Side-chain changes in a minibinder against a bacterial DUF488 domain-containing protein

The target was a bacterial DUF488 domain-containing protein: MIRIKRLYDPAGEEDGYRILVDRLWPRGISKESARIDLWMKEIAPSADLRKWFCHDTAKWEEFTRHYTLELSEKREKLMEIKRLEREHQSVTLLYASKDTVHNQAQVLWQVLTEMAE

The starting binder was: QTEEEKKQKRKEDLQWFLDQVEALIEEFEITLEEGAEGMLSPEETIEKLTDLILHFIDALIDYVRAIAAQ

A model of the two together, with the target as the first chain:
């Protein structure tokens, strides 16, 4: 099972292995108190893509296409997430954005779900 | 904790801090470019830069606390 959860929502046992997929560490969350098992900053959208998107939801479909292309070059990291899912029965992708619909974790989830075993 | 374990933890804490600094520099650059290109007002630009400075201060405090606990 691969889940998506906003970082600031309560953690639960059903989350399994919790992976932060943002480029920035969440503000207000110390390393010691965070329930983050892995900060996989390398999987986040590139700086160029983030600048181009600039939180403009009118660009969402094009952002999705571009980020999916970036992820196609990061197969080793995607396979790591799939291995962690097998080991822990579930993985939760964590993001900090208040926009629960137009965030990078949604695209990453779609890519991971469509991957062959 | 052995001395080798303490040494490894210090390296991990430093790397965690440096990774945050790298990401914050990227966000500073993006925010400055957004302001210069008119995608943000001057006031929005200042607000975002201020938040990034607070992010850095939080990261620094967390790092200092982590090394002090050793």
């Amino acid at each position: 099972m691969i889940r998506i959860k906003r970082l600031y929502d309560p953690a639960g046992e059903e989350d399994g292995y919790r992976i932060l997929v943002d480029r920035l560490w969440p503000r207000g969350i110390s390393k010691e108190s965070a329930r983050i098992d892995l900060w996989m900053k390398e999987i986040a959208p590139s700086a160029d893509l983030r600048k181009w998107f600039c939180h403009d939801t009118a660009k969402w479909e094009e952002f999705t296409r571009h980020y999916t292309l970036e992820l196609s070059e990061k197969r080793e990291k995607l396979m790591e997430i799939k291995r962690l899912e097998r080991e822990h029965q579930s993985v939760t992708l964590l993001y900090a954005s208040k926009d629960t619909v137009h965030n990078q974790a949604q695209v990453l989830w779609q890519v991971l779900t469509e991957m062959a075993e | 904790q052995t001395e080798e374990e303490k040494k490894q933890k210090r390296k991990e804490d430093l790397q965690w801090f440096l990774d945050q600094v790298e990401a914050l520099i990227e966000e500073f650059e993006i925010t400055l470019e957004e302001g210069a290109e008119g995608m943000l007002s001057p006031e929005e630009t200042i607000e975002k830069l201020t938040d990034l400075i607070l992010h850095f201060i939080d990261a620094l405090i967390d790092y200092v606390r982590a090394i002090a606990a050793q």

All structures and binding outcomes here were computed, and none was measured.

The first variant combined Glu22Asn and His55Trp, and it was predicted to bind far less readily than the start. His55, on the binder's second helix, had hydrogen-bonded to the backbone of target Trp25 and Arg27, while Glu22, on the first helix, only grazed target Arg23. The variant could not be placed reliably on the target, so neither change could be singled out.

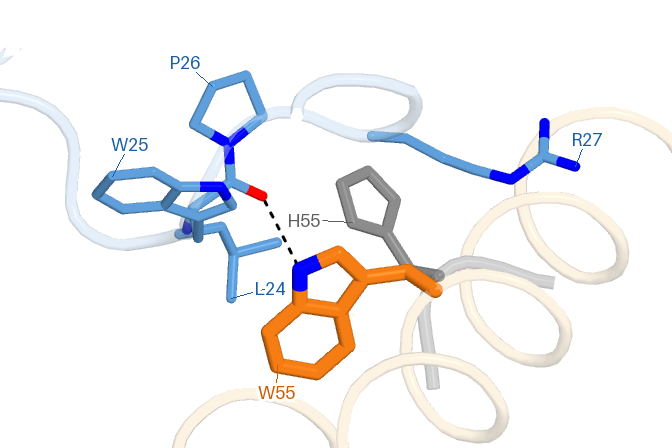
His55Trp near target Leu24 to Arg27, with the old side chain in gray, the new one in orange and target residues in blue. These views use one predicted model apiece and draw its polar contacts as dashes; the text counts only contacts that most of the models share.

The binder with Trp16Asn and Glu27Trp was a weaker predicted hit than the start. On the first helix, Trp16 had rested against target Trp25, Lys31 and Trp39, and Glu27 had touched target Leu24 and paired with target Arg50. Losing the aromatic surface or the charge could have mattered, but there was no trustworthy pose to check.

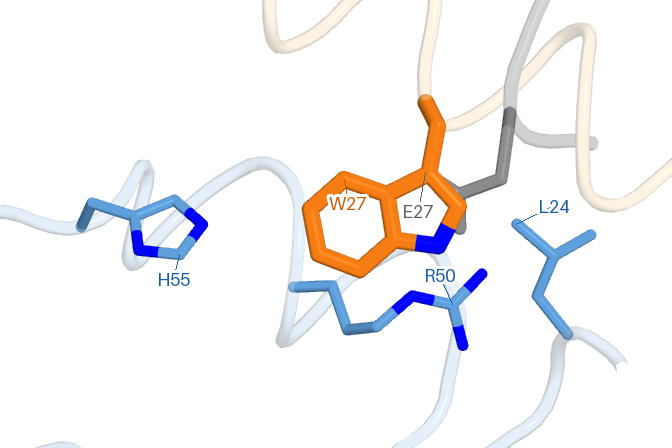
Glu27Trp with target Leu24, Arg50 and His55.

The bottom line on Gln20Val was improved predicted binding over the start, and the change was carried forward. Both side chains lay against target Trp25 and Trp39, while binder Glu33 stopped packing against target Lys51. A small nonpolar group may suit those rings, though the contacts did not clearly explain the gain.

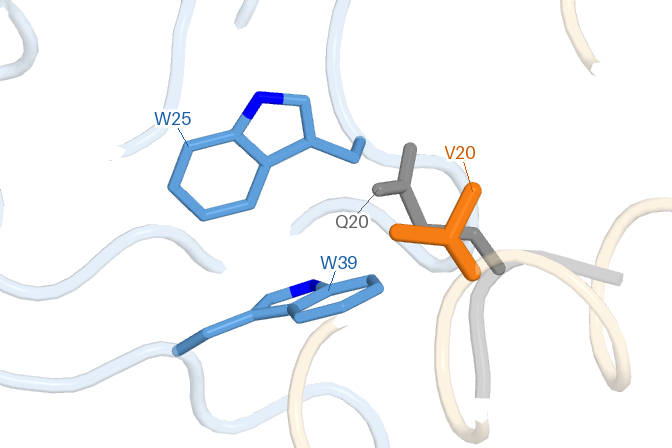
Gln20Val with target Trp25 and Trp39.

The modeled complex suggested that Glu26Lys loosened binding relative to the best design so far. This first-helix glutamate had formed salt bridges with target Arg23 and Arg50, whereas lysine only leaned on target Ala47. The likely cost was swapping attraction for a positive charge near those arginines.

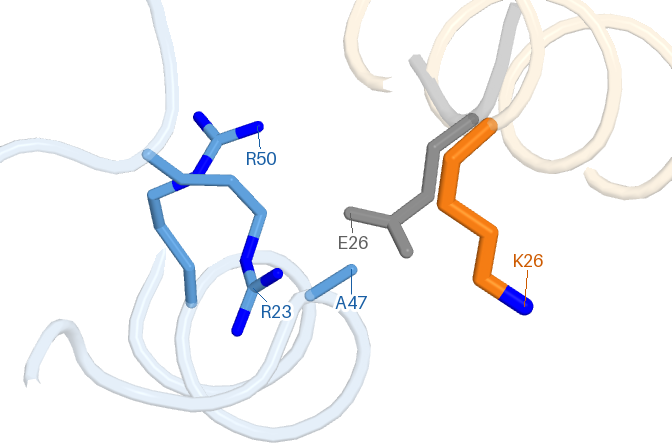
Glu26Lys with target Arg23, Ala47 and Arg50.

According to the prediction, the variant with Leu54Gly and Asp58Arg bound about as well as the best design so far, and it was not kept. Both second-helix positions had engaged target Arg27, by packing and by a salt bridge respectively. Gly54 hardly reached it, and Arg58 just brushed target Gly28. A new backbone hydrogen bond between binder Asp51 and target Arg27 may have compensated.

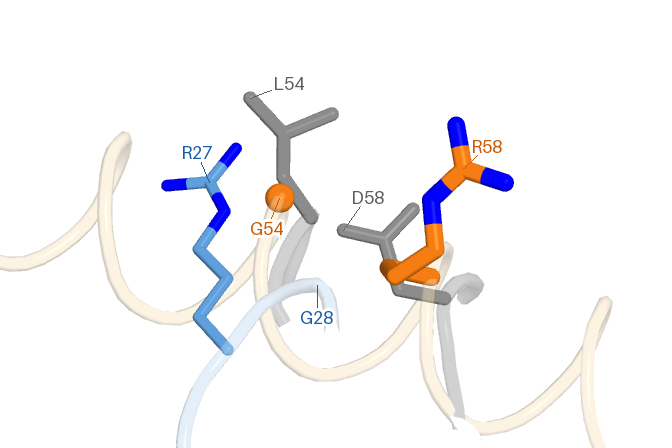
Leu54Gly and Asp58Arg with target Arg27 and Gly28.

The Leu54Asp variant's affinity was estimated to be close to that of the best design so far, so leucine stayed. Packing against target Arg27 gave way to a salt bridge with it. Arginine offers both a hydrocarbon stem and a charged tip, and neither contact appeared to have an advantage here.

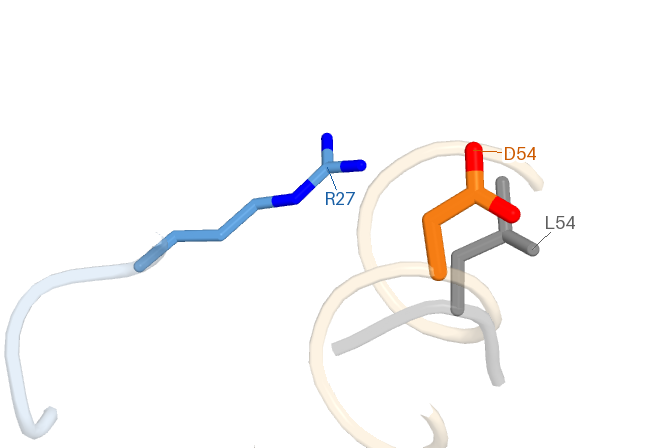
Leu54Asp with target Arg27.

With Trp16Val, the binder was predicted to engage the target less readily than the best design so far. Valine kept no stable contact where tryptophan had covered target Trp25, Lys31 and Trp39, and the binder shifted. Its Lys9 and Asp13 lost their salt bridges to target Glu32 and Lys31, while its Asp19 and Glu29 gained bridges to target Arg23 and Lys51. The large ring probably anchored that end of the first helix.

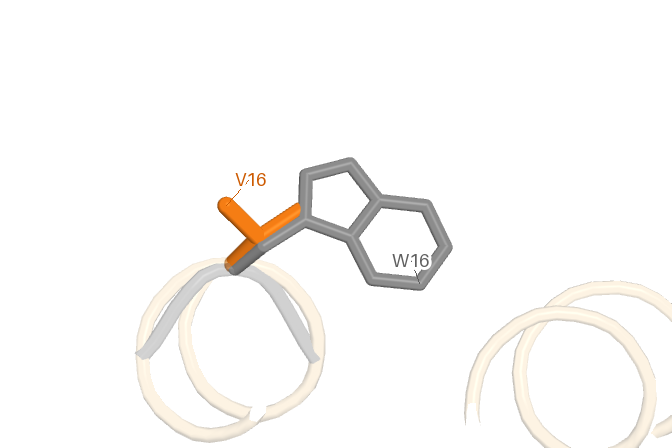
Trp16Val, with the old binder laid onto the new pose and no target residue near enough to draw.

The binder with Ala23Ser and Glu34Leu was a stronger predicted hit than the best design so far, and both first-helix changes were kept. Ser23 retained alanine's packing against target Arg23 and Leu24, adding hydrogen bonds to the Arg23 backbone and target Lys41. Leu34 lay against target Lys51, as glutamate had. Binder Asp19 traded its salt bridge with Lys41 for a backbone hydrogen bond, and binder Glu22 took up the charge pairing. This polar network plausibly helped, but neither change was tried alone.

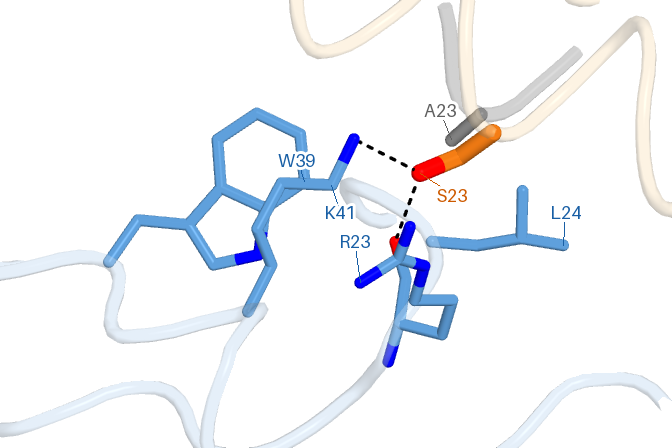
Ala23Ser with target Arg23, Leu24, Trp39 and Lys41.

For Asp13Trp, the bottom line was predicted binding level with the best design so far, and aspartate stayed. Early in the first helix, it had paired with target Lys31 while sitting near the like-charged target Glu32. Tryptophan packed against both, and binder Lys9 lost its bridge to Glu32. Added packing and reduced repulsion may have balanced the lost attractions.

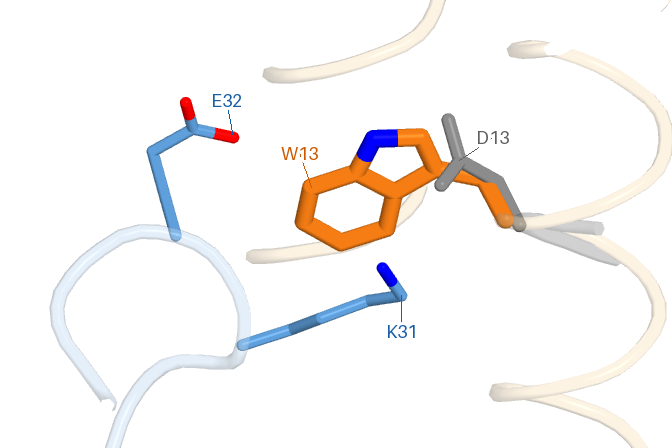
Asp13Trp with target Lys31 and Glu32.

The modeled complex suggested that the reversal Val20Gln left binding much like that of the best design so far, and valine was retained. Either residue contacted target Trp25 and Trp39, and with glutamine, binder Asp58 also packed against target Arg27. Valine's earlier advantage was not evident alongside Ser23 and Leu34, so it may have depended on the surrounding sequence.

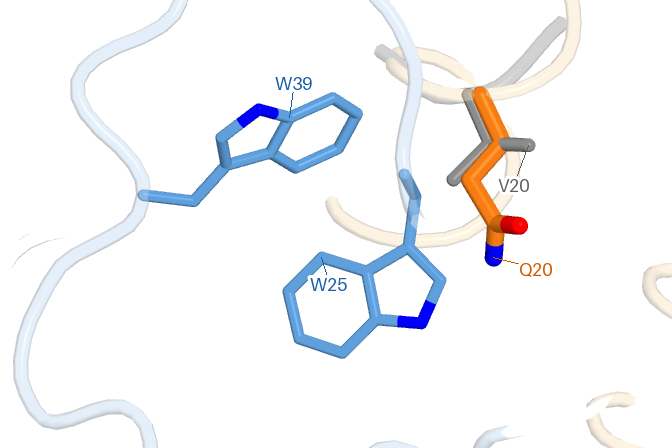
Val20Gln with target Trp25 and Trp39.

According to the prediction, the Ile30Trp variant bound worse than the best design so far. Isoleucine had fitted against Ala47 and Lys51 on a target helix, whereas tryptophan touched only Lys51. Binder Glu26 also lost its bridge to target Arg50, and binder Asp19 and Leu34 stopped packing against target Lys41 and Lys51. The ring was probably too bulky for the first helix to sit closely.

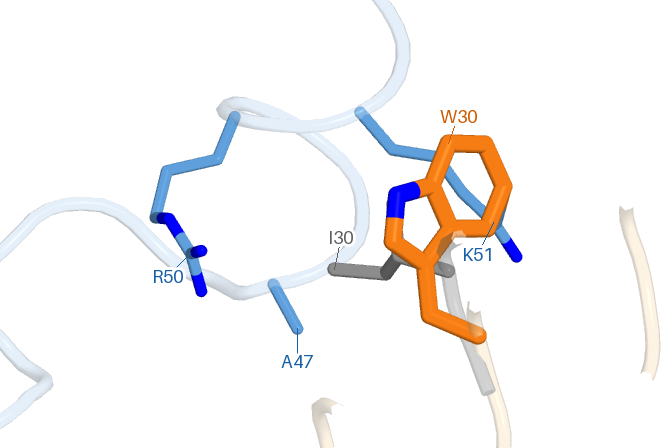
Ile30Trp with target Ala47, Arg50 and Lys51.

The Asp19Ile variant's affinity was estimated to be lower than that of the best design so far. Isoleucine preserved the packing against target Trp39 and Lys41 but lost the backbone hydrogen bond with Lys41. New contact between binder Glu26 and target Ala47 did not make up the difference, suggesting that position 19 needed polarity as well as shape.

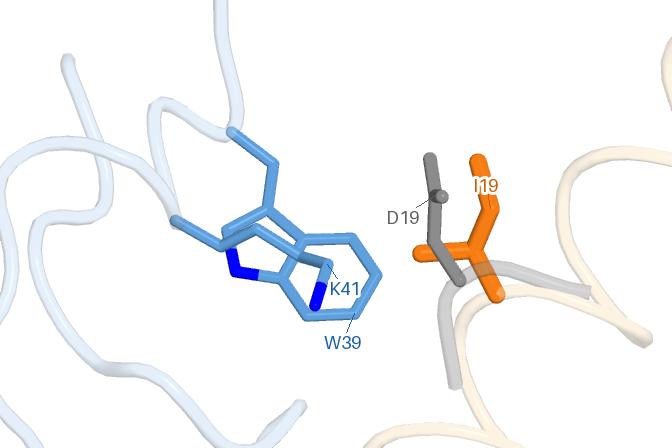
Asp19Ile with target Trp39 and Lys41.

Carrying Glu22Trp and His55Arg, the binder was expected to bind about as readily as the best design so far, and neither change was kept. Trp22 gave up the bridge to target Lys41 and found no lasting partner. Arg55 preserved histidine's hydrogen bond to the target Trp25 backbone and its contact with target Arg27, and also reached target Leu24. Binder Ser23 and Leu24 stopped packing against that leucine, and binder Asp58 lost its bridge to Arg27. Binder Asp19 paired with Lys41 again, perhaps offsetting some losses.

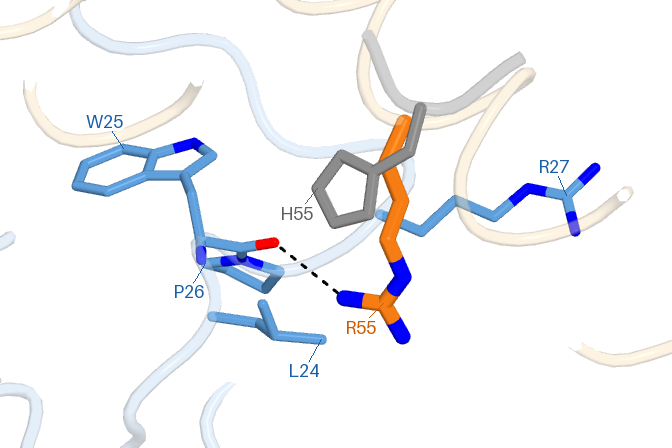
His55Arg with target Leu24, Trp25, Pro26 and Arg27.

The binder with Leu54Asp, now alongside Ser23 and Leu34, was a predicted hit comparable to the best design so far, and was set aside. This time aspartate scarcely reached target Arg27, suggesting that leucine's packing there contributed little.

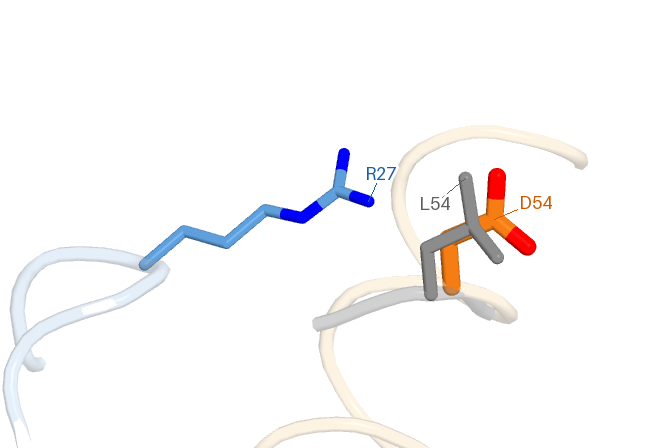
Leu54Asp beside target Arg27.

The bottom line on Leu54Tyr was predicted binding essentially unchanged from the best design so far, so leucine remained. Tyrosine lay against target Arg27 as leucine had. Aromatic rings can interact favorably with arginine, but no benefit showed here.

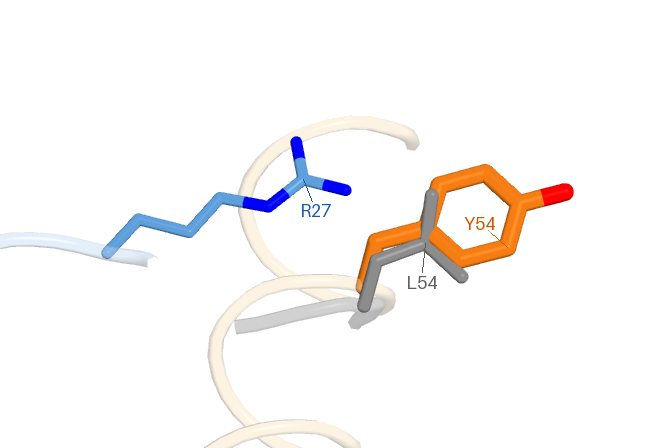
Leu54Tyr with target Arg27.

The modeled complex suggested that His55Ile with Asp58Glu tightened binding relative to the best design so far, and both were kept. Ile55 lost the hydrogen bond to the target Trp25 backbone but still rested on target Arg27. Glu58 maintained the salt bridge to Arg27 and, presumably through its extra length, hydrogen-bonded to the target Gly28 backbone. Binder Glu26, Asp51 and Leu52 gained packing against target Ala47, Arg27 and Leu24, respectively. The fit seemed closer, though the gain could only be credited to the pair.

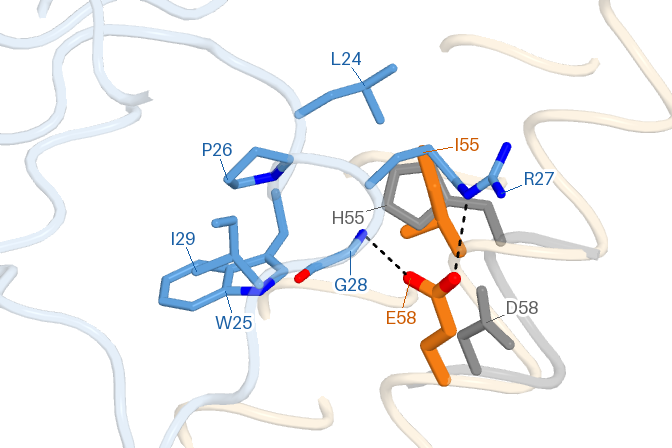
His55Ile and Asp58Glu with the target loop from Leu24 to Ile29.

That variant was the best overall. It carried Gln20Val, Ala23Ser, Glu34Leu, His55Ile and Asp58Glu, had a confidently modeled interface and was predicted to bind far better than the start.

Its sequence was: QTEEEKKQKRKEDLQWFLDVVESLIEEFEITLELGAEGMLSPEETIEKLTDLILIFIEALIDYVRAIAAQ

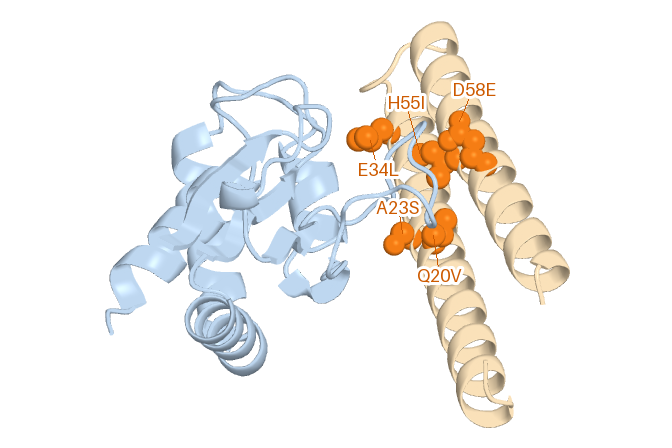
The final complex, with the target in pale blue, the binder in pale orange and side chains that differ from the start as orange spheres.

Against this target, the predictions favored a first helix with a large aromatic at 16 for target Trp25 and Trp39, an acid at 26 for target Arg23 and Arg50, and a moderately sized hydrophobic residue at 30 for target Ala47 and Lys51. They also favored aspartate at 19 beside target Lys41, and a small hydrogen-bonding serine at 23 together with leucine at 34. Valine at 20 helped in only one setting. On the second helix, they preferred isoleucine at 55 paired with glutamate at 58 against the target's Arg27 loop, while position 54 tolerated everything tried.

The predictions argued against shrinking binder Trp16, reversing the charge at 26, adding a bulky ring at 30 or making 19 nonpolar, and strongly against combining asparagine at 22 with tryptophan at 55.